Side-chain changes in a nanobody against a SET domain methyltransferase

The target was a SET domain-containing protein-lysine N-methyltransferase from an Acidobacteriota bacterium, possibly just one domain of it, and the binder was a nanobody. All structures and outcomes here were computed, and none was measured in the lab.

Target sequence: MEKVVVHDSAIHGRGVFAARRIEPGEVIIDGCREVLNDEALEALPPEERIFISVMDGQNILMKPPARFVNHSCNPNARGTDRRDIAIRVIEAGEEVTVDYVAEHVPGLRLQCNCRAPNCRGLLVVPASSQE

Starting nanobody: QVQLVESGGGLAKPGGSLRLSCVATGTITPYSNRGWYRQAPGKDRELVAEILHTGKINYADSVKGRFTISRDDAKNAVYLQMSDLKSEDTAVYYCNIWQLDLAGAGGDPDEYWGQGTRVTVSS

Folding the sequences together gives this model.
Amino acid sequence: MEKVVVHDSAIHGRGVFAARRIEPGEVIIDGCREVLNDEALEALPPEERIFISVMDGQNILMKPPARFVNHSCNPNARGTDRRDIAIRVIEAGEEVTVDYVAEHVPGLRLQCNCRAPNCRGLLVVPASSQE
Amino acid sequence: QVQLVESGGGLAKPGGSLRLSCVATGTITPYSNRGWYRQAPGKDRELVAEILHTGKINYADSVKGRFTISRDDAKNAVYLQMSDLKSEDTAVYYCNIWQLDLAGAGGDPDEYWGQGTRVTVSS
């Protein structure tokens, strides 16, 4: 049984939702991040190439379901280079979210619709992160 | 709503040059991949050139060294400089932009296409 399901989100587009109760520290999504060399990158269809990020000089392809995880200013998960991990209880039917600012998404300019009580409204991450 | 407007197509002789421009109306973020595709009569649409939001540039083998893609984020534009044109470059050229709509921080991308601009290369 899958821990998560992808369907329409009130935040944006599609989102990732817990299929069952998930406990803090539990790995929600494992993998779904693939390192690609330049040849593999060029072979991707265009709808896939938008999901490329560069980390430590490597091209990383974000795959489903990880690519559909939405932002929240009050997230219930955190992402790593390989996993999304629950940082609090996530009930069945609850949307899995991470903080994109904490994920170091350079060039982010986002009018946030997460509806968290502490919502920052407009998220801005500089295009060039030097830290 | 985003709309893409191409210009710069037309007639050229073999060995000639043309410069295609594509300007988007509406909001395009720097987190966008911008490119050019072409479709010759009776053929499938094929990628010509693309510049990713990461800065990576991809060219079809058939145009490497002859075509140059560039973008201008301030003008919401992507350009294709075509040099050393050949008869096999005859096609309708389409501007394409993919972007992530980050308004809600989701990962469901948007895709936009222009209506196309015709390039004809004949001796």
């Amino acid at each position: 049984m899958e821990k998560v399901v992808v369907h329409d989100s009130a935040i944006h587009g599609r989102g990732v939702f817990a299929a069952r109760r998930i406990e803090p520290g539990e790995v929600i999504i494992d993998g779904c991040r693939e390192v690609l060399n330049d040849e593999a990158l060029e072979a991707l269809p265009p709808e896939e190439r938008i999901f490329i990020s560069v980390m430590d000089g490597q091209n990383i392809l974000m795959k489903p379901p990880a690519r559909f995880v939405n932002h929240s200013c009050n997230p219930n998960a955190r992402g790593t280079d390989r996993r999304d991990i629950a940082i609090r209880v996530i009930e069945a039917g609850e949307e899995v979210t991470v903080d994109y600012v904490a994920e170091h998404v350079p060039g982010l300019r986002l009018q946030c619709n997460c509806r968290a009580p502490n919502c920052r409204g407009l998220l801005v991450v500089p295009a060039s992160s030097q830290e | 709503q985003v709309q893409l407007v191409e210009s710069g197509g037309g007639l050229a002789k073999p060995g000639g040059s043309l410069r295609l421009s594509c300007v988007a109306t509406g909001t395009i973020t720097p987190y966008s991949n911008r490119g050019w595709y072409r479709q010759a009569p009776g053929k499938d649409r094929e990628l010509v050139a693309e510049i990713l939001h990461t800065g990576k540039i991809n060219y079809a083998d058939s145009v490497k060294g002859r075509f140059t893609i560039s973008r201008d984020d301030a003008k919401n534009a992507v350009y294709l400089q075509m040099s050393d044109l050949k008869s096999e470059d005859t096609a309708v050229y389409y501007c394409n932009i993919w972007q992530l709509d980050l308004a809600g921080a989701g990962g469901d991308p948007d895709e936009y296409w222009g209506q196309g601009t015709r390039v004809t290369v004949s001796s």

Residues are numbered sequentially along each chain, with no antibody numbering scheme. The starting design, which was the first working design, laid CDR2 against the target's Asp38, Leu41 and Glu42 and the strand bearing Ile52 and Val54. Its Glu50 formed a salt bridge with target Arg49. CDR3 covered the target's Ile50 and Phe51 and reached toward His12, Tyr100 and Leu110, while the nanobody's Asp108 paired with target Arg14.

1. The first candidate made G106S in CDR3, where glycine had grazed the target's His12, Asn70 and Tyr100. It ranked lower and was set aside. The model could not place it reliably, so the cause was uncertain, though serine may have disturbed the loop's shape.

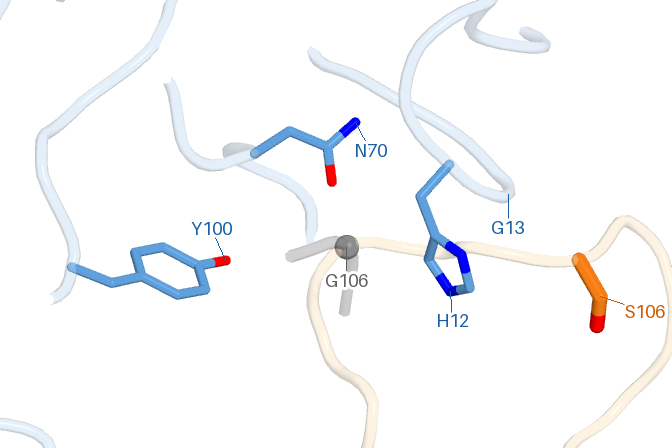
G106S near target His12, Asn70 and Tyr100, with the old side chain gray, the new one orange and target residues blue. Dashes in these pictures mark polar contacts in a single prediction; some don't hold up in repeat predictions, and the text doesn't count them.

2. L102T and G107N came together in CDR3. Leu102 had rested on target Leu110, and Gly107 had brushed the target's His12, Phe51, Arg67, Phe68 and Asn70. Predicted affinity was lower, and no dependable pose emerged. Lost hydrophobic contact or crowding at the glycine could each have been responsible.

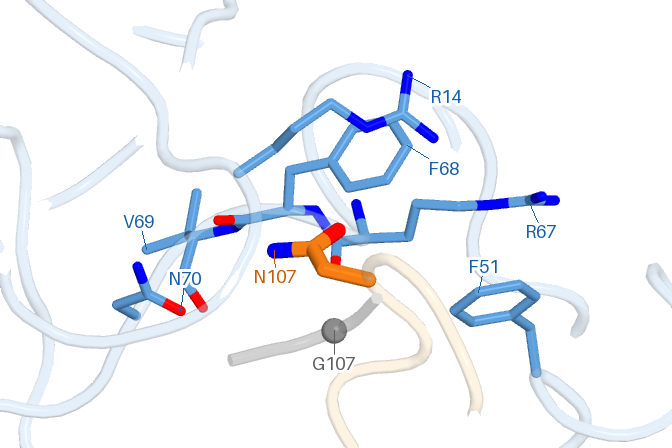
G107N among target Arg14, Phe51, Arg67, Phe68 and Asn70.

3. D101T and P109L replaced an aspartate lying against target His12 and a proline covering target Ile50 and Phe51. This candidate was less likely to bind, by the model. Its placement was uncertain, and the two effects could not be separated.

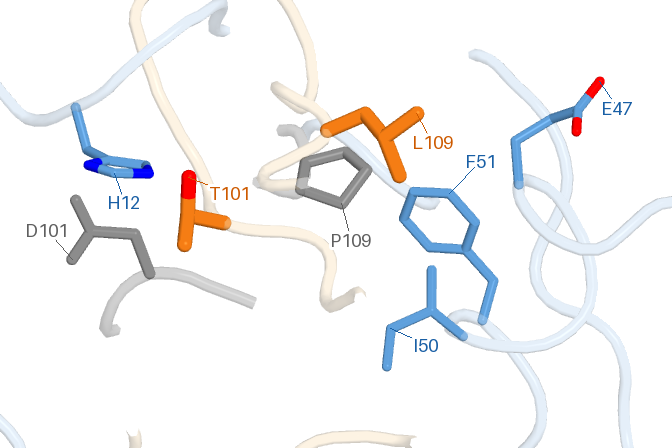
D101T and P109L with target His12, Glu47, Ile50 and Phe51.

4. G107I changed only the glycine lying close to the target's Phe51, Arg67 and Phe68. The candidate ranked lower, with no trustworthy pose. Since both a polar and a hydrophobic replacement had appeared in weaker candidates, this spot probably lacked room for a side chain or needed glycine's flexibility.

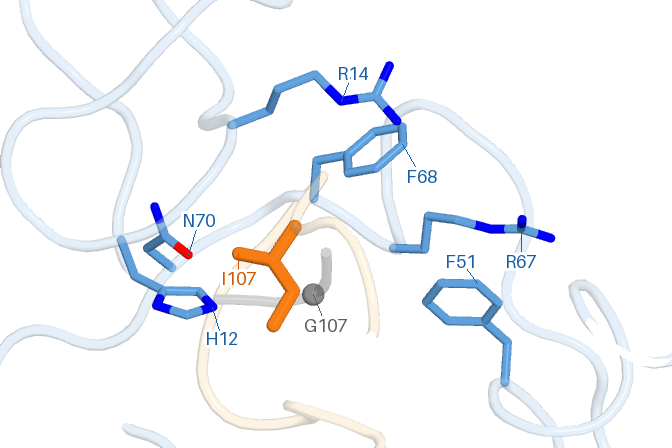
G107I beside target His12, Phe51, Arg67, Phe68 and Asn70.

5. N33D altered a CDR1 asparagine that hydrogen-bonded to the backbone of target Arg49 and touched target Ile50. Predicted affinity dropped, and the model found no convincing arrangement. Aspartate has a similar shape but lacks the amide hydrogens, so it may have been unable to donate that bond.

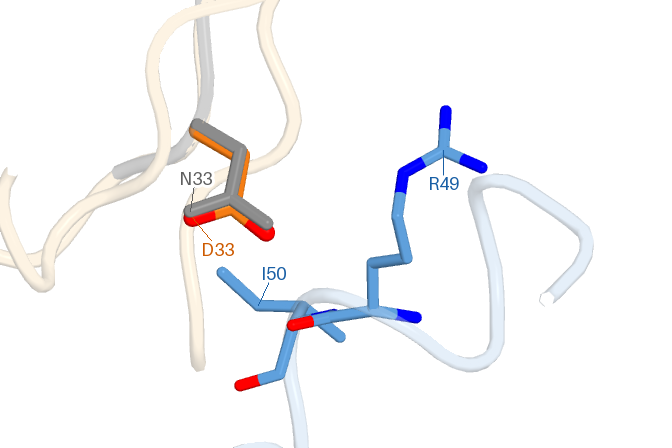
N33D next to target Arg49 and Ile50.

6. L100V and L102I swapped two CDR3 leucines, the first seated on target Ile50 and Phe51, the second on target Leu110. The pair ranked lower and could not be docked with confidence. Both replacements branch close to the backbone, so hydrophobic character may not have sufficed without the right shape.

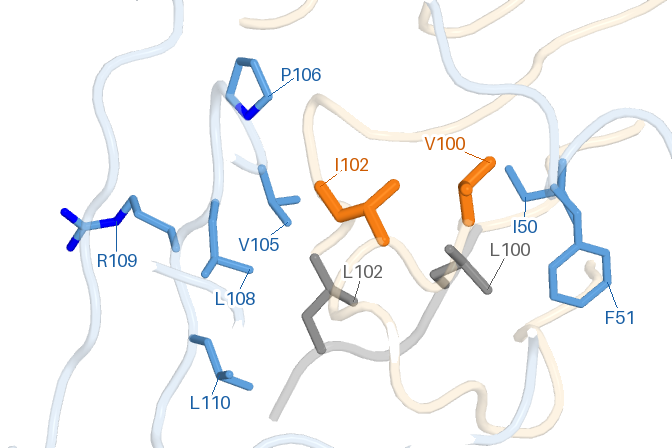
L100V and L102I with target Ile50, Phe51, Leu108 and Leu110.

7. L102P replaced the leucine on target Leu110, and G106Y the glycine skimming target His12, Asn70 and Tyr100. The model judged binding less likely and gave no reliable pose. Either proline's rigidity or tyrosine's bulk might have upset CDR3. The starting design remained the working design.

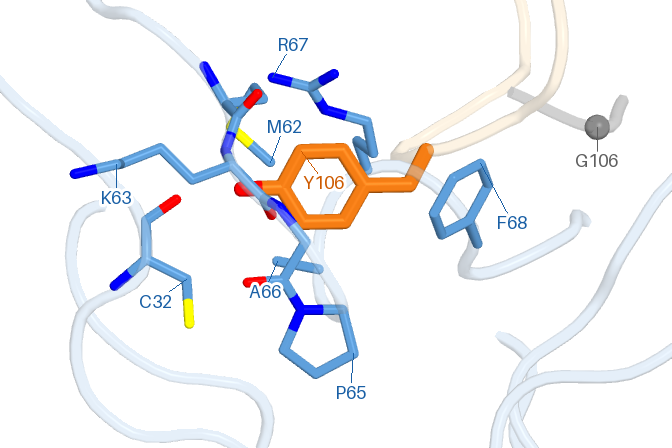
G106Y near target Met62, Arg67 and Phe68.

8. N58L changed a CDR2 asparagine that leaned on target Glu42. This candidate ranked far higher and became the working design. The leucine kept that contact and added the target's Leu41 and Arg49, although the salt bridge from binder Lys56 to target Glu42 was lost. Leucine probably suited the greasy surface formed by Leu41 and the carbon stems of its charged neighbors.

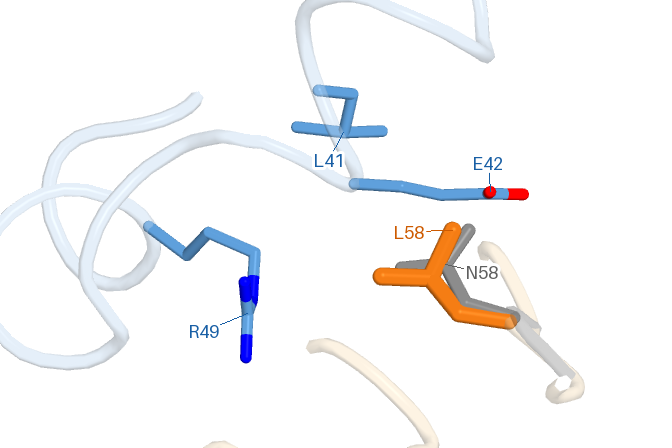
N58L against target Leu41, Glu42 and Arg49.

9. L52G removed a CDR2 side chain that also lay on target Leu41 and Arg49. Predicted affinity was far lower, and the change was dropped. No firm pose was available, but glycine likely left a gap in this hydrophobic patch and loosened the loop.

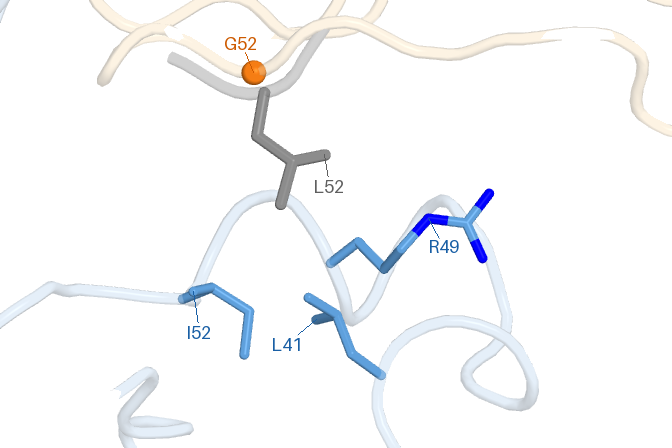
L52G beside target Leu41, Arg49 and Ile52.

10. Q99F and P109L changed a glutamine at the edge of target Ile50 and the proline on target Ile50 and Phe51. The ranking hardly moved, so neither was kept. Phe99 stayed peripheral, and Leu109 traded target Phe51 for Glu47. New contacts elsewhere, including a backbone hydrogen bond from binder Gly106 to target Arg14, brought no net benefit. Proline was evidently dispensable in this setting.

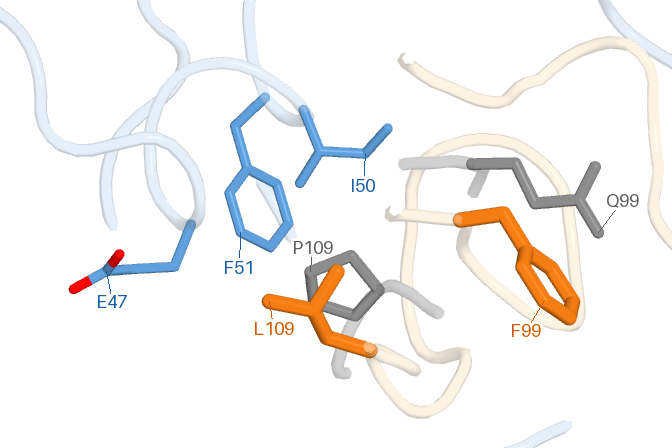
Q99F and P109L with target Glu47, Ile50 and Phe51.

11. Y59F altered a CDR2 tyrosine grazing target Glu42, and G106P a glycine loosely near target Arg14, Arg67, Phe68 and Asn70. Predicted affinity was about the same, and the working design stood. Phe59 made no lasting contact and Pro106 only faint ones, so the loop could apparently accept proline here without gaining from it.

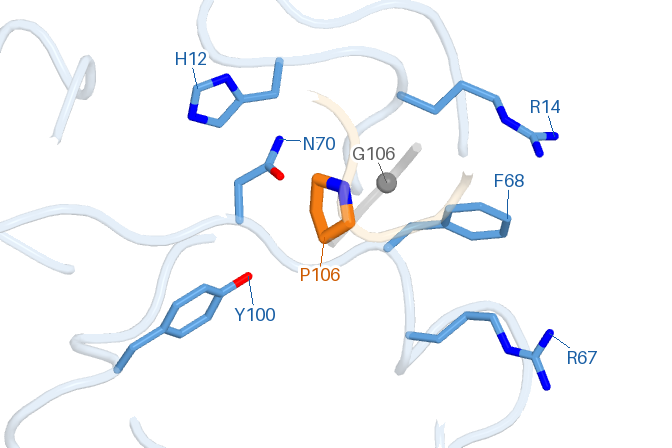
G106P near target His12, Arg14, Arg67, Phe68, Asn70 and Tyr100.

12. Y31L replaced a CDR1 tyrosine resting on the target's Val105 and Gly107. The candidate ranked about level and was not adopted. Leucine met target Leu108 instead, which suggested an even exchange of hydrophobic contacts.

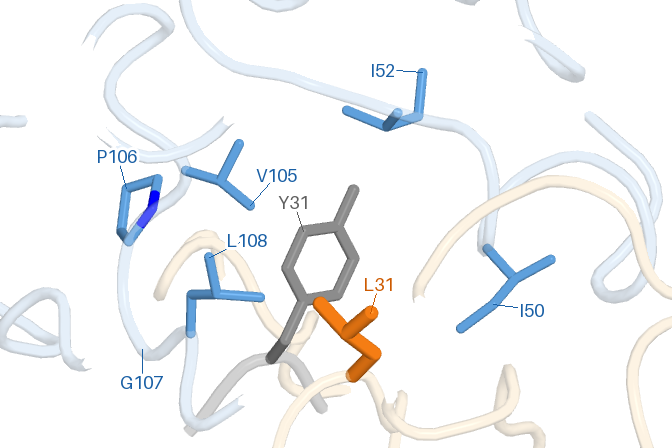
Y31L with target Val105, Gly107 and Leu108.

13. L102Y and A103P changed neighbors in CDR3 that by then touched target Leu108 and His12, respectively. By the model, this candidate was more likely to bind, and both changes entered the working design. Tyr102 lay against the target's His12, Asn70, Tyr100 and Leu110 and hydrogen-bonded to the backbone of target His71. Pro103 met target Tyr100 and Leu108, with a backbone hydrogen bond to the former. Tyrosine's ring and hydroxyl plausibly suited this partly polar site, and proline may have steadied the loop, but their shares were unknown.

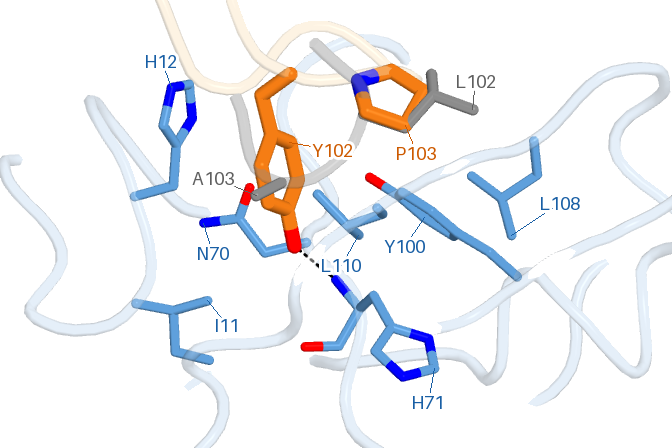
L102Y and A103P among target His12, Asn70, His71, Tyr100, Leu108 and Leu110.

14. D101E lengthened an aspartate hydrogen-bonded to target His12, while G104Y replaced a glycine just reaching target Arg67, Phe68 and Tyr100. Predicted affinity was essentially unchanged, and neither was retained. Tyr104 hydrogen-bonded to target Ser53 and lay on target Met62, Tyr100 and Val105. However, Glu101 nearly lost target His12, and Tyr102 let go of target Asn70 and His71, so gains and losses may have canceled.

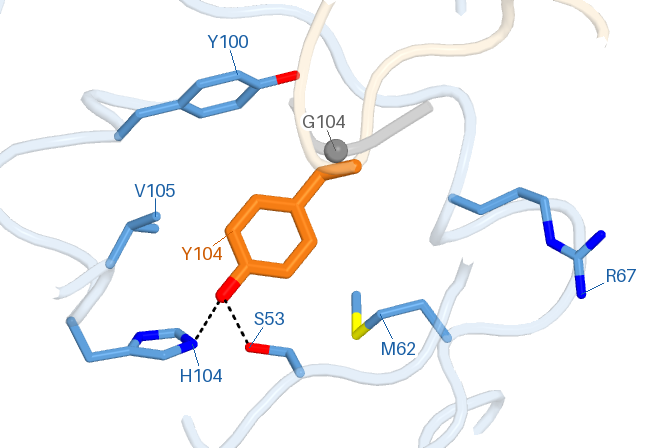
G104Y beside target Ser53, Met62, Tyr100 and Val105.

15. K56L and G106F replaced a lysine that paired with target Asp38 and touched target Leu41, and a glycine whose backbone bonded to that of target Arg14. The candidate ranked lower and was discarded. Leu56 kept only the Leu41 contact, Phe106 settled on target Met62 and Tyr100, and the pose shifted, taking binder Leu58 off target Glu42. The added packing apparently did not repay the lost interactions.

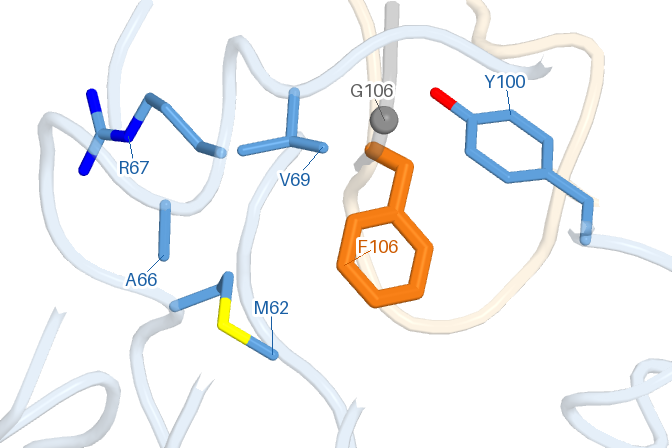
G106F near target Met62, Arg67 and Tyr100.

16. I57A trimmed a CDR2 residue with no stable target contact, and D101H replaced the aspartate bonded to target His12. Predicted affinity was higher, and this became the working design. Ala57 remained out of contact, while His101 kept the hydrogen bond and pressed against target His12 and Leu110. The pose shifted, and Tyr102 gained a hydrogen bond to target Asn70, though some contacts elsewhere lapsed. Histidine's ability to both bond and pack was a plausible explanation, but an indirect effect of Ala57 could not be excluded.

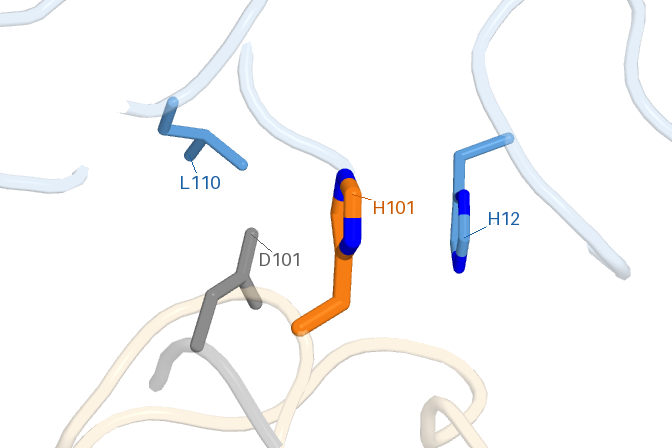
D101H with target His12 and Leu110.

17. L100I changed the leucine on target Ile50 and Phe51, and Y102D the tyrosine engaging target Asn70, His71, Tyr100 and Leu110. The pair ranked far lower and was not kept. Ile100 held its partners, but Asp102 retained only target Leu110. The pose moved, and CDR3 lost backbone hydrogen bonds with target Arg67 and His12. This pointed to the missing tyrosine, although neither change was tested alone.

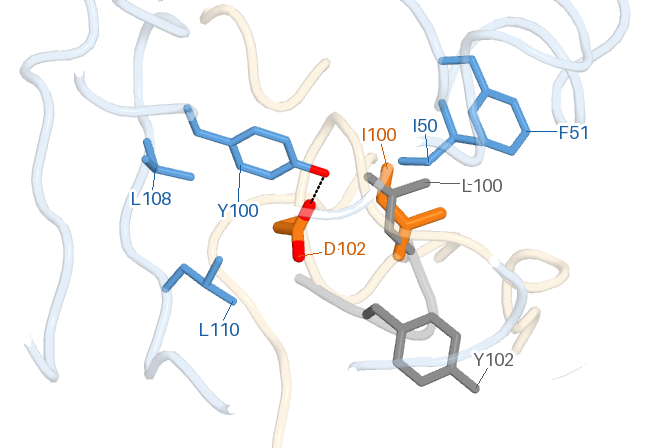
L100I and Y102D with target Ile50, Phe51, Tyr100, Leu108 and Leu110.

The best design overall was candidate 16, carrying I57A, N58L, D101H, L102Y and A103P. It ranked far higher than the start, and its interface was predicted with confidence.

Final nanobody: QVQLVESGGGLAKPGGSLRLSCVATGTITPYSNRGWYRQAPGKDRELVAEILHTGKALYADSVKGRFTISRDDAKNAVYLQMSDLKSEDTAVYYCNIWQLHYPGAGGDPDEYWGQGTRVTVSS

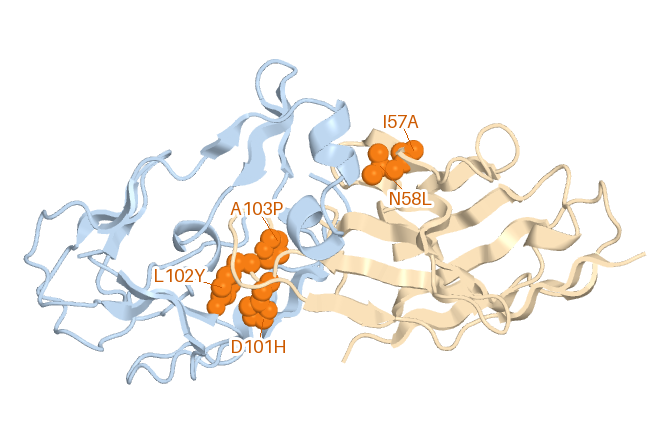
The final complex, with the target pale blue, the nanobody pale orange and side chains that differ from the start as orange spheres.

Against this target, the predictions favored leucines at binder positions 52 and 58 to cover target Leu41 and its surroundings, and a neutral amide at position 33 for the backbone of target Arg49. The binder's Trp98, Leu100 and Pro109 supplied hydrophobic cover around target Ile50 and Phe51. Its Glu50, Lys56 and Asp108 gave complementary charges for target Arg49, the Asp38 and Glu42 pair, and Arg14, respectively.

In CDR3, the favored designs carried rings that could also hydrogen-bond, with His101 at target His12 and Tyr102 at target Asn70 and His71, followed by Pro103. The predictions argued against glycine at binder position 52, aspartate at 33, serine at 106 and isoleucine at 107, where glycine seemed safest. On the less direct evidence of paired changes, they also disfavored smaller or branched replacements at 102, aromatic bulk at 106 and loss of the charge at 56.